Scientist: The target is a DUF4936 domain-containing protein from unclassified Betaproteobacteria: MNYYVYYKLDPQAVLVARSRINELFEKIQQQFGVQGRWMRRRDDPTTYMEVYEGVKDETAFEAVMATEGPAVAPNRRLERFVSA

The starting nanobody, numbered sequentially, is: QVQLVESGGGLVQAGGSLRLSCAASGFTFGILAMAWYRQAPGKEREWVAAIERREGDTRYADSVKGRFTISRDNAKNTVYLQMNSLKPEDTAVYYCNVIARKSPTSYKRYWGQGTQVTVSA

The two are predicted to dock like this:
Amino acid sequence: MNYYVYYKLDPQAVLVARSRINELFEKIQQQFGVQGRWMRRRDDPTTYMEVYEGVKDETAFEAVMATEGPAVAPNRRLERFVSA
Amino acid sequence: QVQLVESGGGLVQAGGSLRLSCAASGFTFGILAMAWYRQAPGKEREWVAAIERREGDTRYADSVKGRFTISRDNAKNTVYLQMNSLKPEDTAVYYCNVIARKSPTSYKRYWGQGTQVTVSA
Repeated sequence: MNYYVYYKLDPQAVLVARSRINELFEKIQQQFGVQGRWMRRRDDPTTYMEVYEGVKDETAFEAVMATEGPAVAPNRRLERFVSA
Repeated sequence: QVQLVESGGGLVQAGGSLRLSCAASGFTFGILAMAWYRQAPGKEREWVAAIERREGDTRYADSVKGRFTISRDNAKNTVYLQMNSLKPEDTAVYYCNVIARKSPTSYKRYWGQGTQVTVSA
């Protein structure tokens, strides 16, 4: 499963997210073997996205994201994608 | 009770300096980031500068970069804005804002009452 998690951050909230995103990525890498990527929408620089591709244990991943994700940013939207 | 108290505003001539302070108290959970915003008459409130509490990373609006310096004293839960080379367009009410953890899964923003900065030509 491929996961795309996005939210809006202003310049102050971006600093909070930057200070915590690597800890989340390290936890996801250790538990699921997946390297996260943190991206900013080109045409709306207030929108940020976390990308996690090739997740096998969906139930465990979604549980970790619900628990640990909010430390990075509130009001998170999680989308699930598969190859077309 | 959460309180944010701004001080250090006033009247200054162009080219002068001011130092703003914002003392934060009453937070049960940790402060995550502190910032300054400003609002000039007839304009929308704009972000000026921010500092992250743990690592001390800073960001500045382009209009103040190189003239303003944000800093903090974590022991006092206080954020400062050193404003140098002030211009008439810096005239505004300056607001302190704090992002603090409210629960394991959320955080909340808190606003001060503001302090007036007036820069005369």

How does it sit?

Colleague: Structures and outcomes here are computed predictions, with no laboratory measurement behind them. The binder covers a helical patch. Target Q12 hydrogen-bonds with binder A33, Y37, N97 and R109, while target D10 pairs with Y37 and R109. CDR2 lies along target P11, L15 and S19, and CDR3 reaches target P70 and P74.

Scientist: What do R59E in CDR2 and R109H in CDR3 do?

Colleague: They are predicted to impair binding severely. Binder R59 lies against target P11 and L15, whereas glutamate only grazes L15 and R18. H109 hydrogen-bonds to target D10 but loses arginine's salt bridge there and its hydrogen bond to Q12. Neighboring hydrogen bonds also go, suggesting a disturbed polar network.

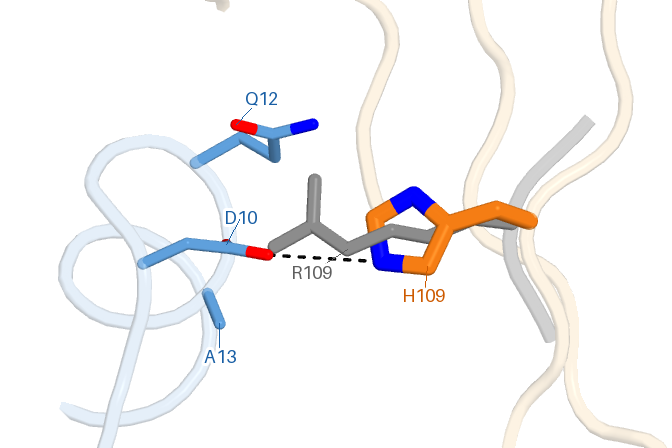
R109H beside target D10, Q12 and A13, with the old side chain gray, the new one orange and target residues blue. Only one of the repeated predictions is pictured each time, with dashes for its possible hydrogen bonds; the text follows the consensus of the predictions, so the two can differ.

Scientist: And A33L in CDR1 with Y107R in CDR3?

Colleague: The calculation strongly disfavors them and finds no reliable pose. Leucine may crowd the spot where the binder's A33 backbone bonds to target Q12, while arginine replaces a ring resting on target P74.

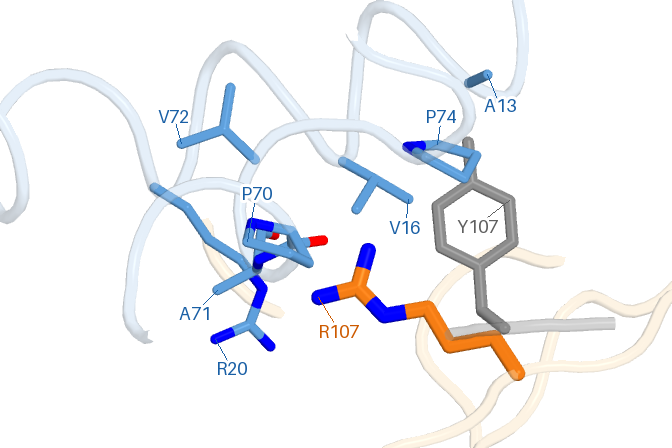
Y107R, overlaid on the parent pose, near target V16, P70 and P74.

Scientist: What about E52S in CDR2 with R109I?

Colleague: Predicted binding is much weaker, with no trustworthy placement. Serine has less reach than binder E52 toward target L15 and S19, and isoleucine cannot form a salt bridge with target D10. Either could matter.

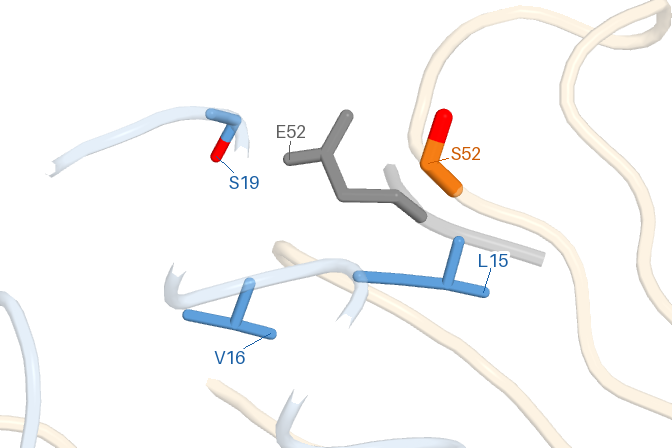
E52S beside target L15, V16 and S19.

Scientist: How do I99K and K108G, both in CDR3, fare?

Colleague: They are heavily disfavored, and the model cannot settle the complex. Binder I99 nestles against target Q12 and A13, where lysine might bury a charge. K108 has no consistent target contact, though glycine could loosen the loop.

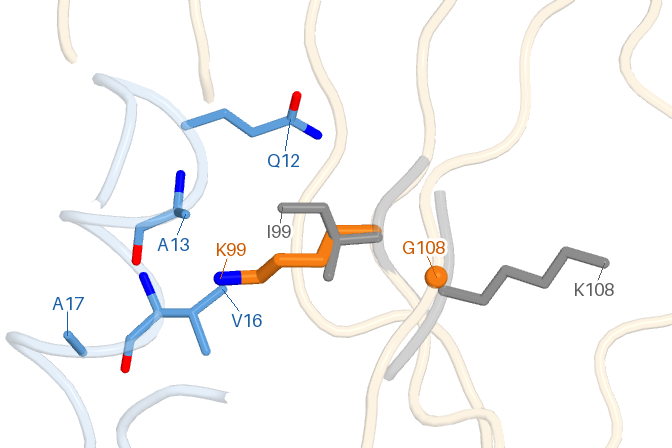
I99K and K108G, overlaid on the parent pose, near target Q12, A13 and V16.

Scientist: Suppose Y107V accompanies R109H?

Colleague: That is predicted to weaken binding greatly, leaving the pose uncertain. Valine may be too short to reach target P74, and mostly neutral histidine is probably a poor replacement for arginine at target D10.

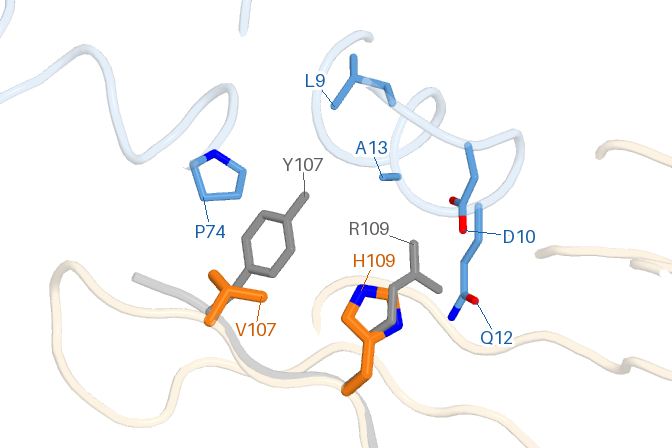
Y107V and R109H, overlaid on the parent pose, near target D10, Q12 and P74.

Scientist: What of L32I in CDR1, R54K in CDR2 and R109Y?

Colleague: This candidate is strongly disfavored and has no dependable pose. In the parent sequence, L32 touches target V16, and R54 bonds to target E23 and the S19 backbone. Those substitutions are conservative, so the lost charge at binder 109 is a plausible, unproven cause.

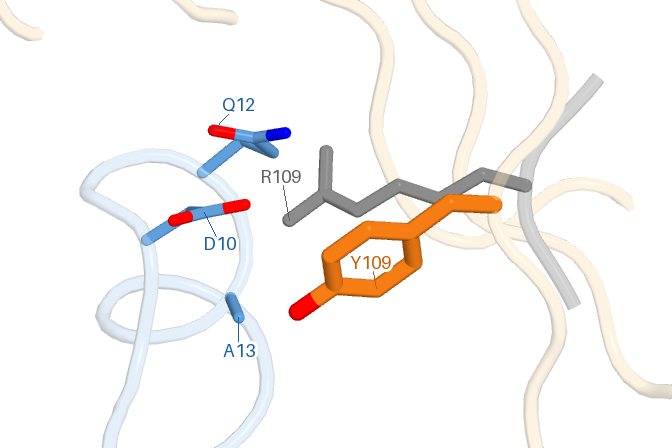
R109Y beside target D10, Q12 and A13.

Scientist: And Y107F with R109Y?

Colleague: Binding is predicted to weaken. Binder F107 keeps target P74 and adds V16. Y109 hydrogen-bonds to target D10, but the salt bridge and the bond to Q12 disappear, as does binder A33's bond to Q12. A neutral donor seems insufficient here.

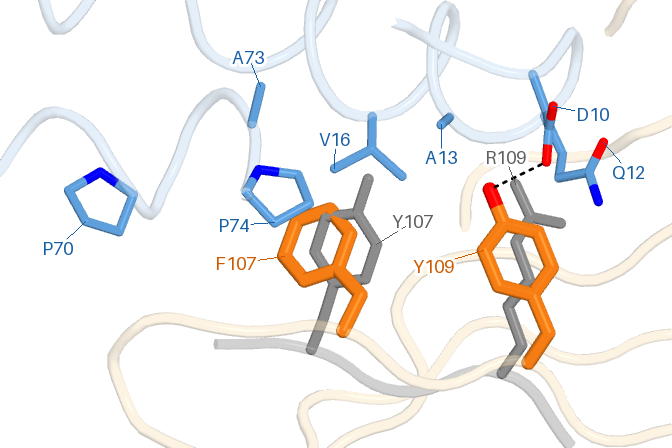
Y107F and R109Y near target D10, Q12, V16 and P74.

Scientist: What happens with L32F plus V98H and T105M in CDR3?

Colleague: The calculation disfavors them sharply, yielding no credible arrangement. The original binder residues meet target V16, Q12 (faintly) and P70, respectively. Each replacement is larger, so crowding is possible.

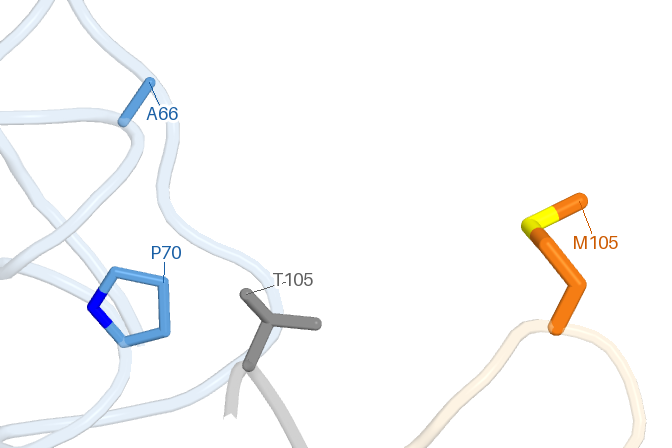
T105M, overlaid on the parent pose, near target A66 and P70.

Scientist: How about R54Q and I99H?

Colleague: They are predicted to impair binding badly, and the pose is unresolved. Glutamine gives up the charge that pairs with target E23, while histidine puts a polar ring where isoleucine fits against target Q12 and A13.

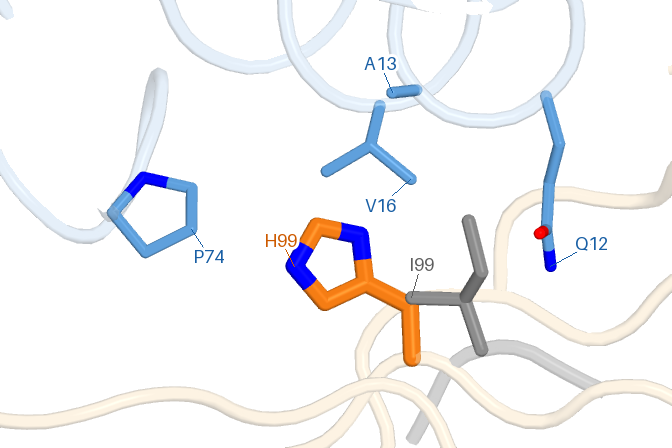
I99H beside target Q12, A13, V16 and P74.

Scientist: Consider T58Q in CDR2 and R101A in CDR3.

Colleague: Predicted binding is essentially unchanged, so the parent sequence stays. Alanine removes a positive charge near target R20, and Q58 loses a faint contact with target L15. Binder R54 also loses its salt bridge with target E23, perhaps offsetting any relief.

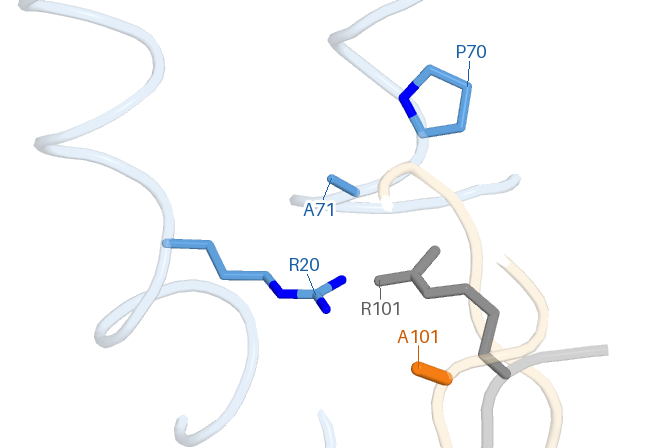
R101A near target R20, P70 and A71.

Scientist: And T58Y with R109G?

Colleague: The calculation disfavors the pair. Binder Y58 only brushes target L15, as threonine does. Glycine abandons target D10 and Q12, and binder A33 and Y37 each lose a hydrogen bond there, suggesting that arginine supports its neighbors.

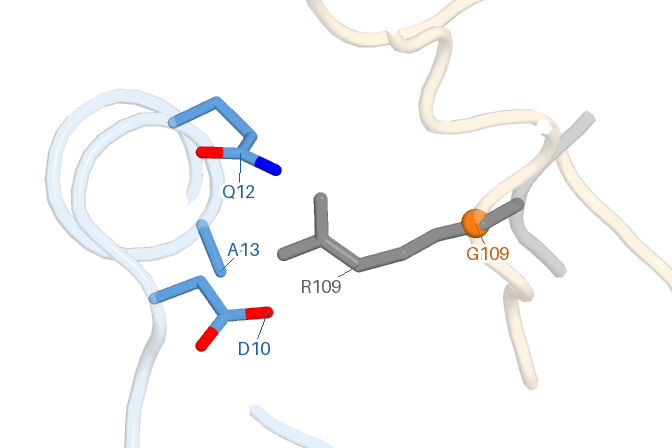
R109G beside target D10, Q12 and A13.

Scientist: What do L32G and the CDR2 substitution E55D do?

Colleague: They are predicted to improve binding, and both enter the parent sequence. Binder G32 merely skims target V16 and R20, while D55 stays marginal at S19. The gains lie elsewhere: binder R54 hydrogen-bonds to target S19, and D57 meets L15 and forms a salt bridge with R18, although Y37 loses its bond to D10. Smaller residues may let CDR2 settle differently.

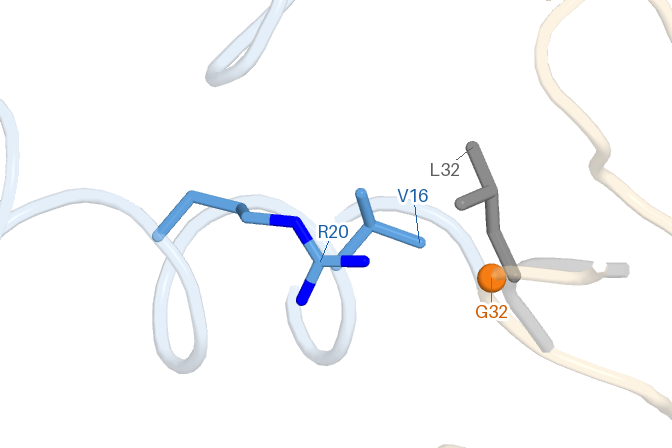
L32G beside target V16 and R20.

Scientist: From there, what about R59L and Y107M?

Colleague: The prediction hardly moves, and neither is kept. Binder L59 retains target P11 and L15 without arginine's charge near R18. Methionine loses tyrosine's close contact with target V16 and A71, including a hydrogen bond to the A71 backbone. The effects may cancel.

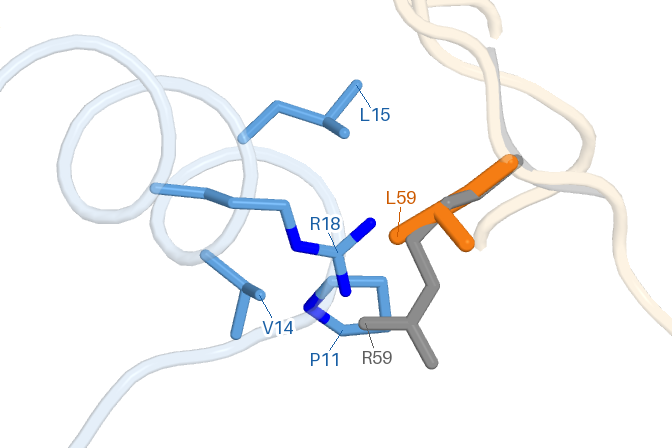
R59L near target P11, V14, L15 and R18.

Scientist: And I51Y and D55Y in CDR2, with V98T?

Colleague: Together they are predicted to weaken binding. Binder 51 and 98 remain peripheral. Y55 leans on target S19, but binder R54 loses a hydrogen bond there, and D57 loses target L15 and R18. Added bulk may unseat the loop.

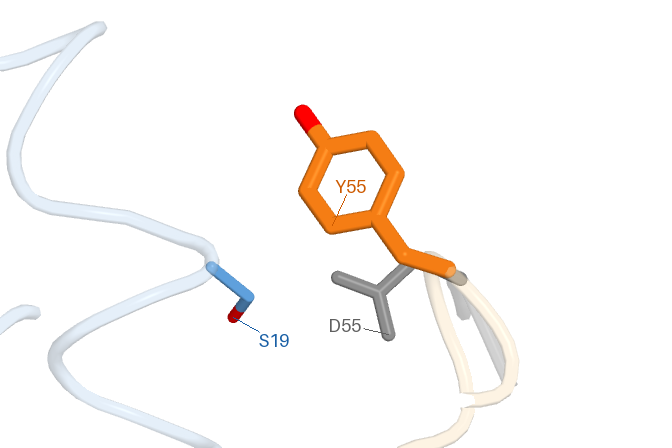
D55Y beside target S19.

Scientist: What about R101D with Y107W?

Colleague: The calculation favors them, and both are carried forward. At binder 101, likely repulsion from target R20 becomes a salt bridge. Tryptophan's broad ring covers target A13, V16, V72, A73 and P74 and hydrogen-bonds to the P70 backbone. Either or both may outweigh binder R54's lost bonds to target S19 and E23.

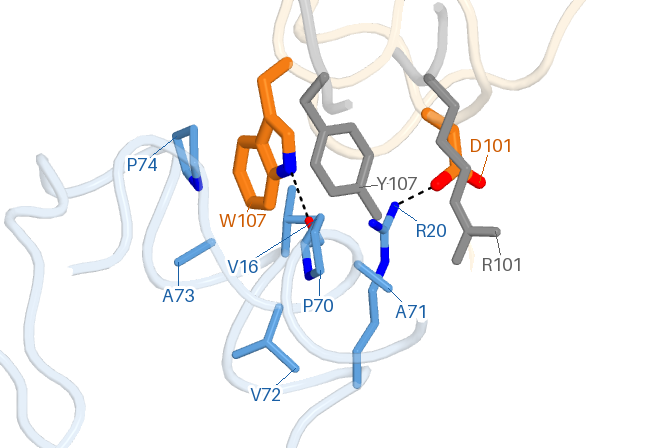
R101D and Y107W near target V16, R20, P70 and P74.

Scientist: How do E52L, R59W and W107L compare?

Colleague: They are predicted to impair binding greatly. Binder L52 and W59 touch the same target residues as their predecessors, but L107 reaches only V16 and A71, and D57 loses L15 and R18. The shrunken hydrophobic cover may contribute.

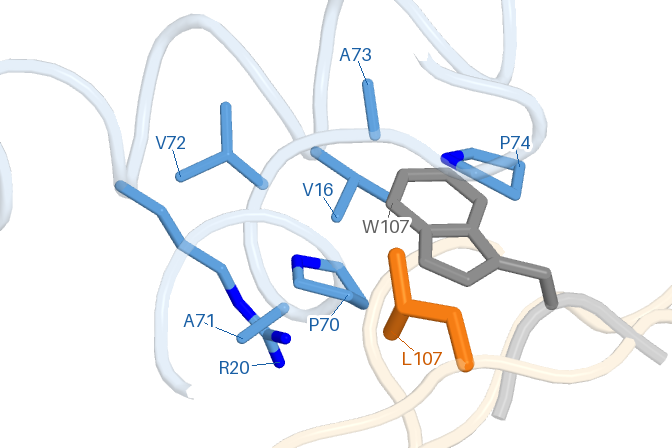
W107L near target V16, A71, V72 and P74.

Scientist: And G32S, R59L and the CDR3 substitution N97D?

Colleague: These are strongly disfavored, even though binder S32 gains target V16 and a hydrogen bond to R20. L59 keeps target P11 and L15 but drops V14. Binder D97 retains only its backbone bond to target Q12, and Y37 loses its bond to Q12. Aspartate lacks asparagine's side-chain donor, which may upset that network.

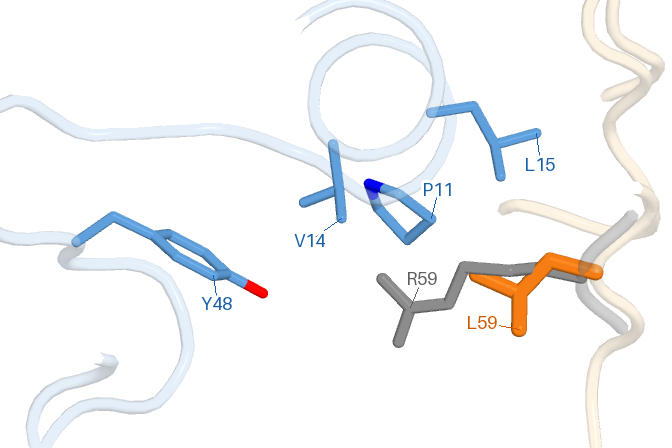
R59L near target P11, V14, L15 and Y48.

Scientist: What about I99L with R109N?

Colleague: Weaker binding is predicted. Binder L99 keeps target Q12 and A13 and adds V16. N109 still hydrogen-bonds to Q12 but loses the D10 salt bridge, and binder A33's bond to Q12 goes too. That again points to arginine's charge and reach.

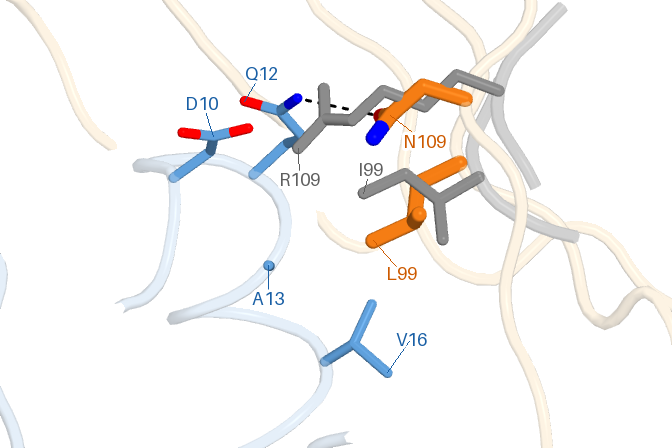
I99L and R109N near target D10, Q12, A13 and V16.

Scientist: And D57N and R59E in CDR2, with S106G in CDR3?

Colleague: They are predicted to strengthen binding, and all are kept. Binder N57 gives up the salt bridge with target R18, while E59 removes a like charge near it and retains L15. G106 grazes target P70 and A71 and may let CDR3 shift: binder T105 bonds to the target's T67 backbone and I99 gains V16, though W107 loses V16, V72 and its P70 bond. These contacts don't clearly explain the gain. R59E also appears in the heavily disfavored R109H candidate, so its partners or background evidently matter.

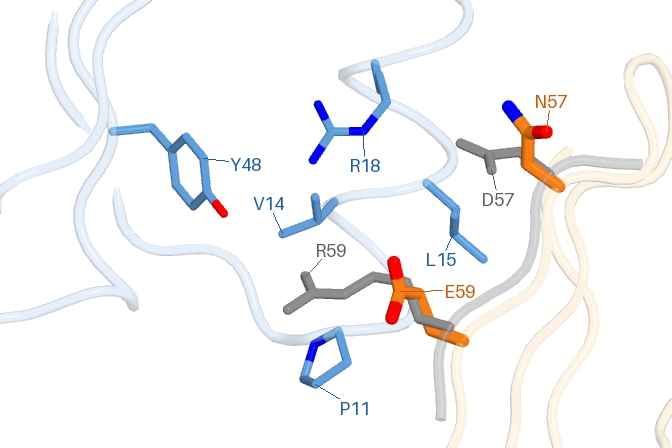
D57N and R59E near target P11, L15 and R18.

Scientist: Which design comes out best overall?

Colleague: The one carrying L32G, E55D, D57N, R59E, R101D, S106G and Y107W. Its modelled interface is confident, and it is predicted to bind far better than the start: QVQLVESGGGLVQAGGSLRLSCAASGFTFGIGAMAWYRQAPGKEREWVAAIERRDGNTEYADSVKGRFTISRDNAKNTVYLQMNSLKPEDTAVYYCNVIADKSPTGWKRYWGQGTQVTVSA

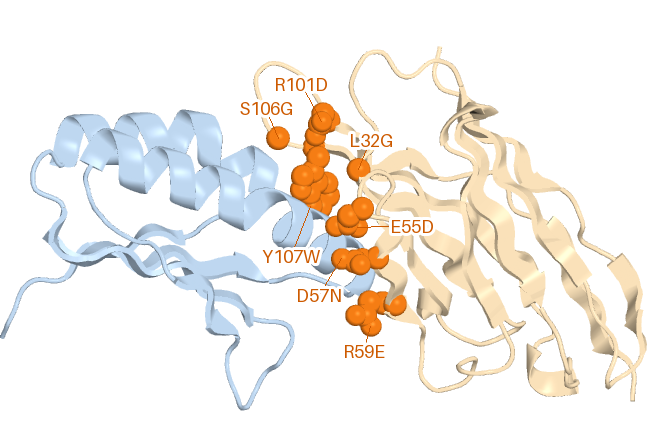
The final complex, with the target pale blue, the binder pale orange and side chains differing from the start as orange spheres.

Scientist: So what does this target want from a binder?

Colleague: The predictions favor an intact polar network around target Q12, made by the binder's A33 backbone, Y37, N97 and R109, with that arginine also pairing with target D10. Around it, they favor aliphatic I99 against target A13 and V16, W47 on P11, and E52 along L15 and S19. They also favor an acid at binder 101 facing target R20, a large aromatic at 107 over A13 and P74, T105 near T67 and P70, and small residues at 32, 55 and 106.

They argue against replacing binder R109, since every candidate doing so is disfavored, and against polar residues at 99 or bulk at 33 and 55. Because substitutions always come in groups, each single-position preference remains an inference.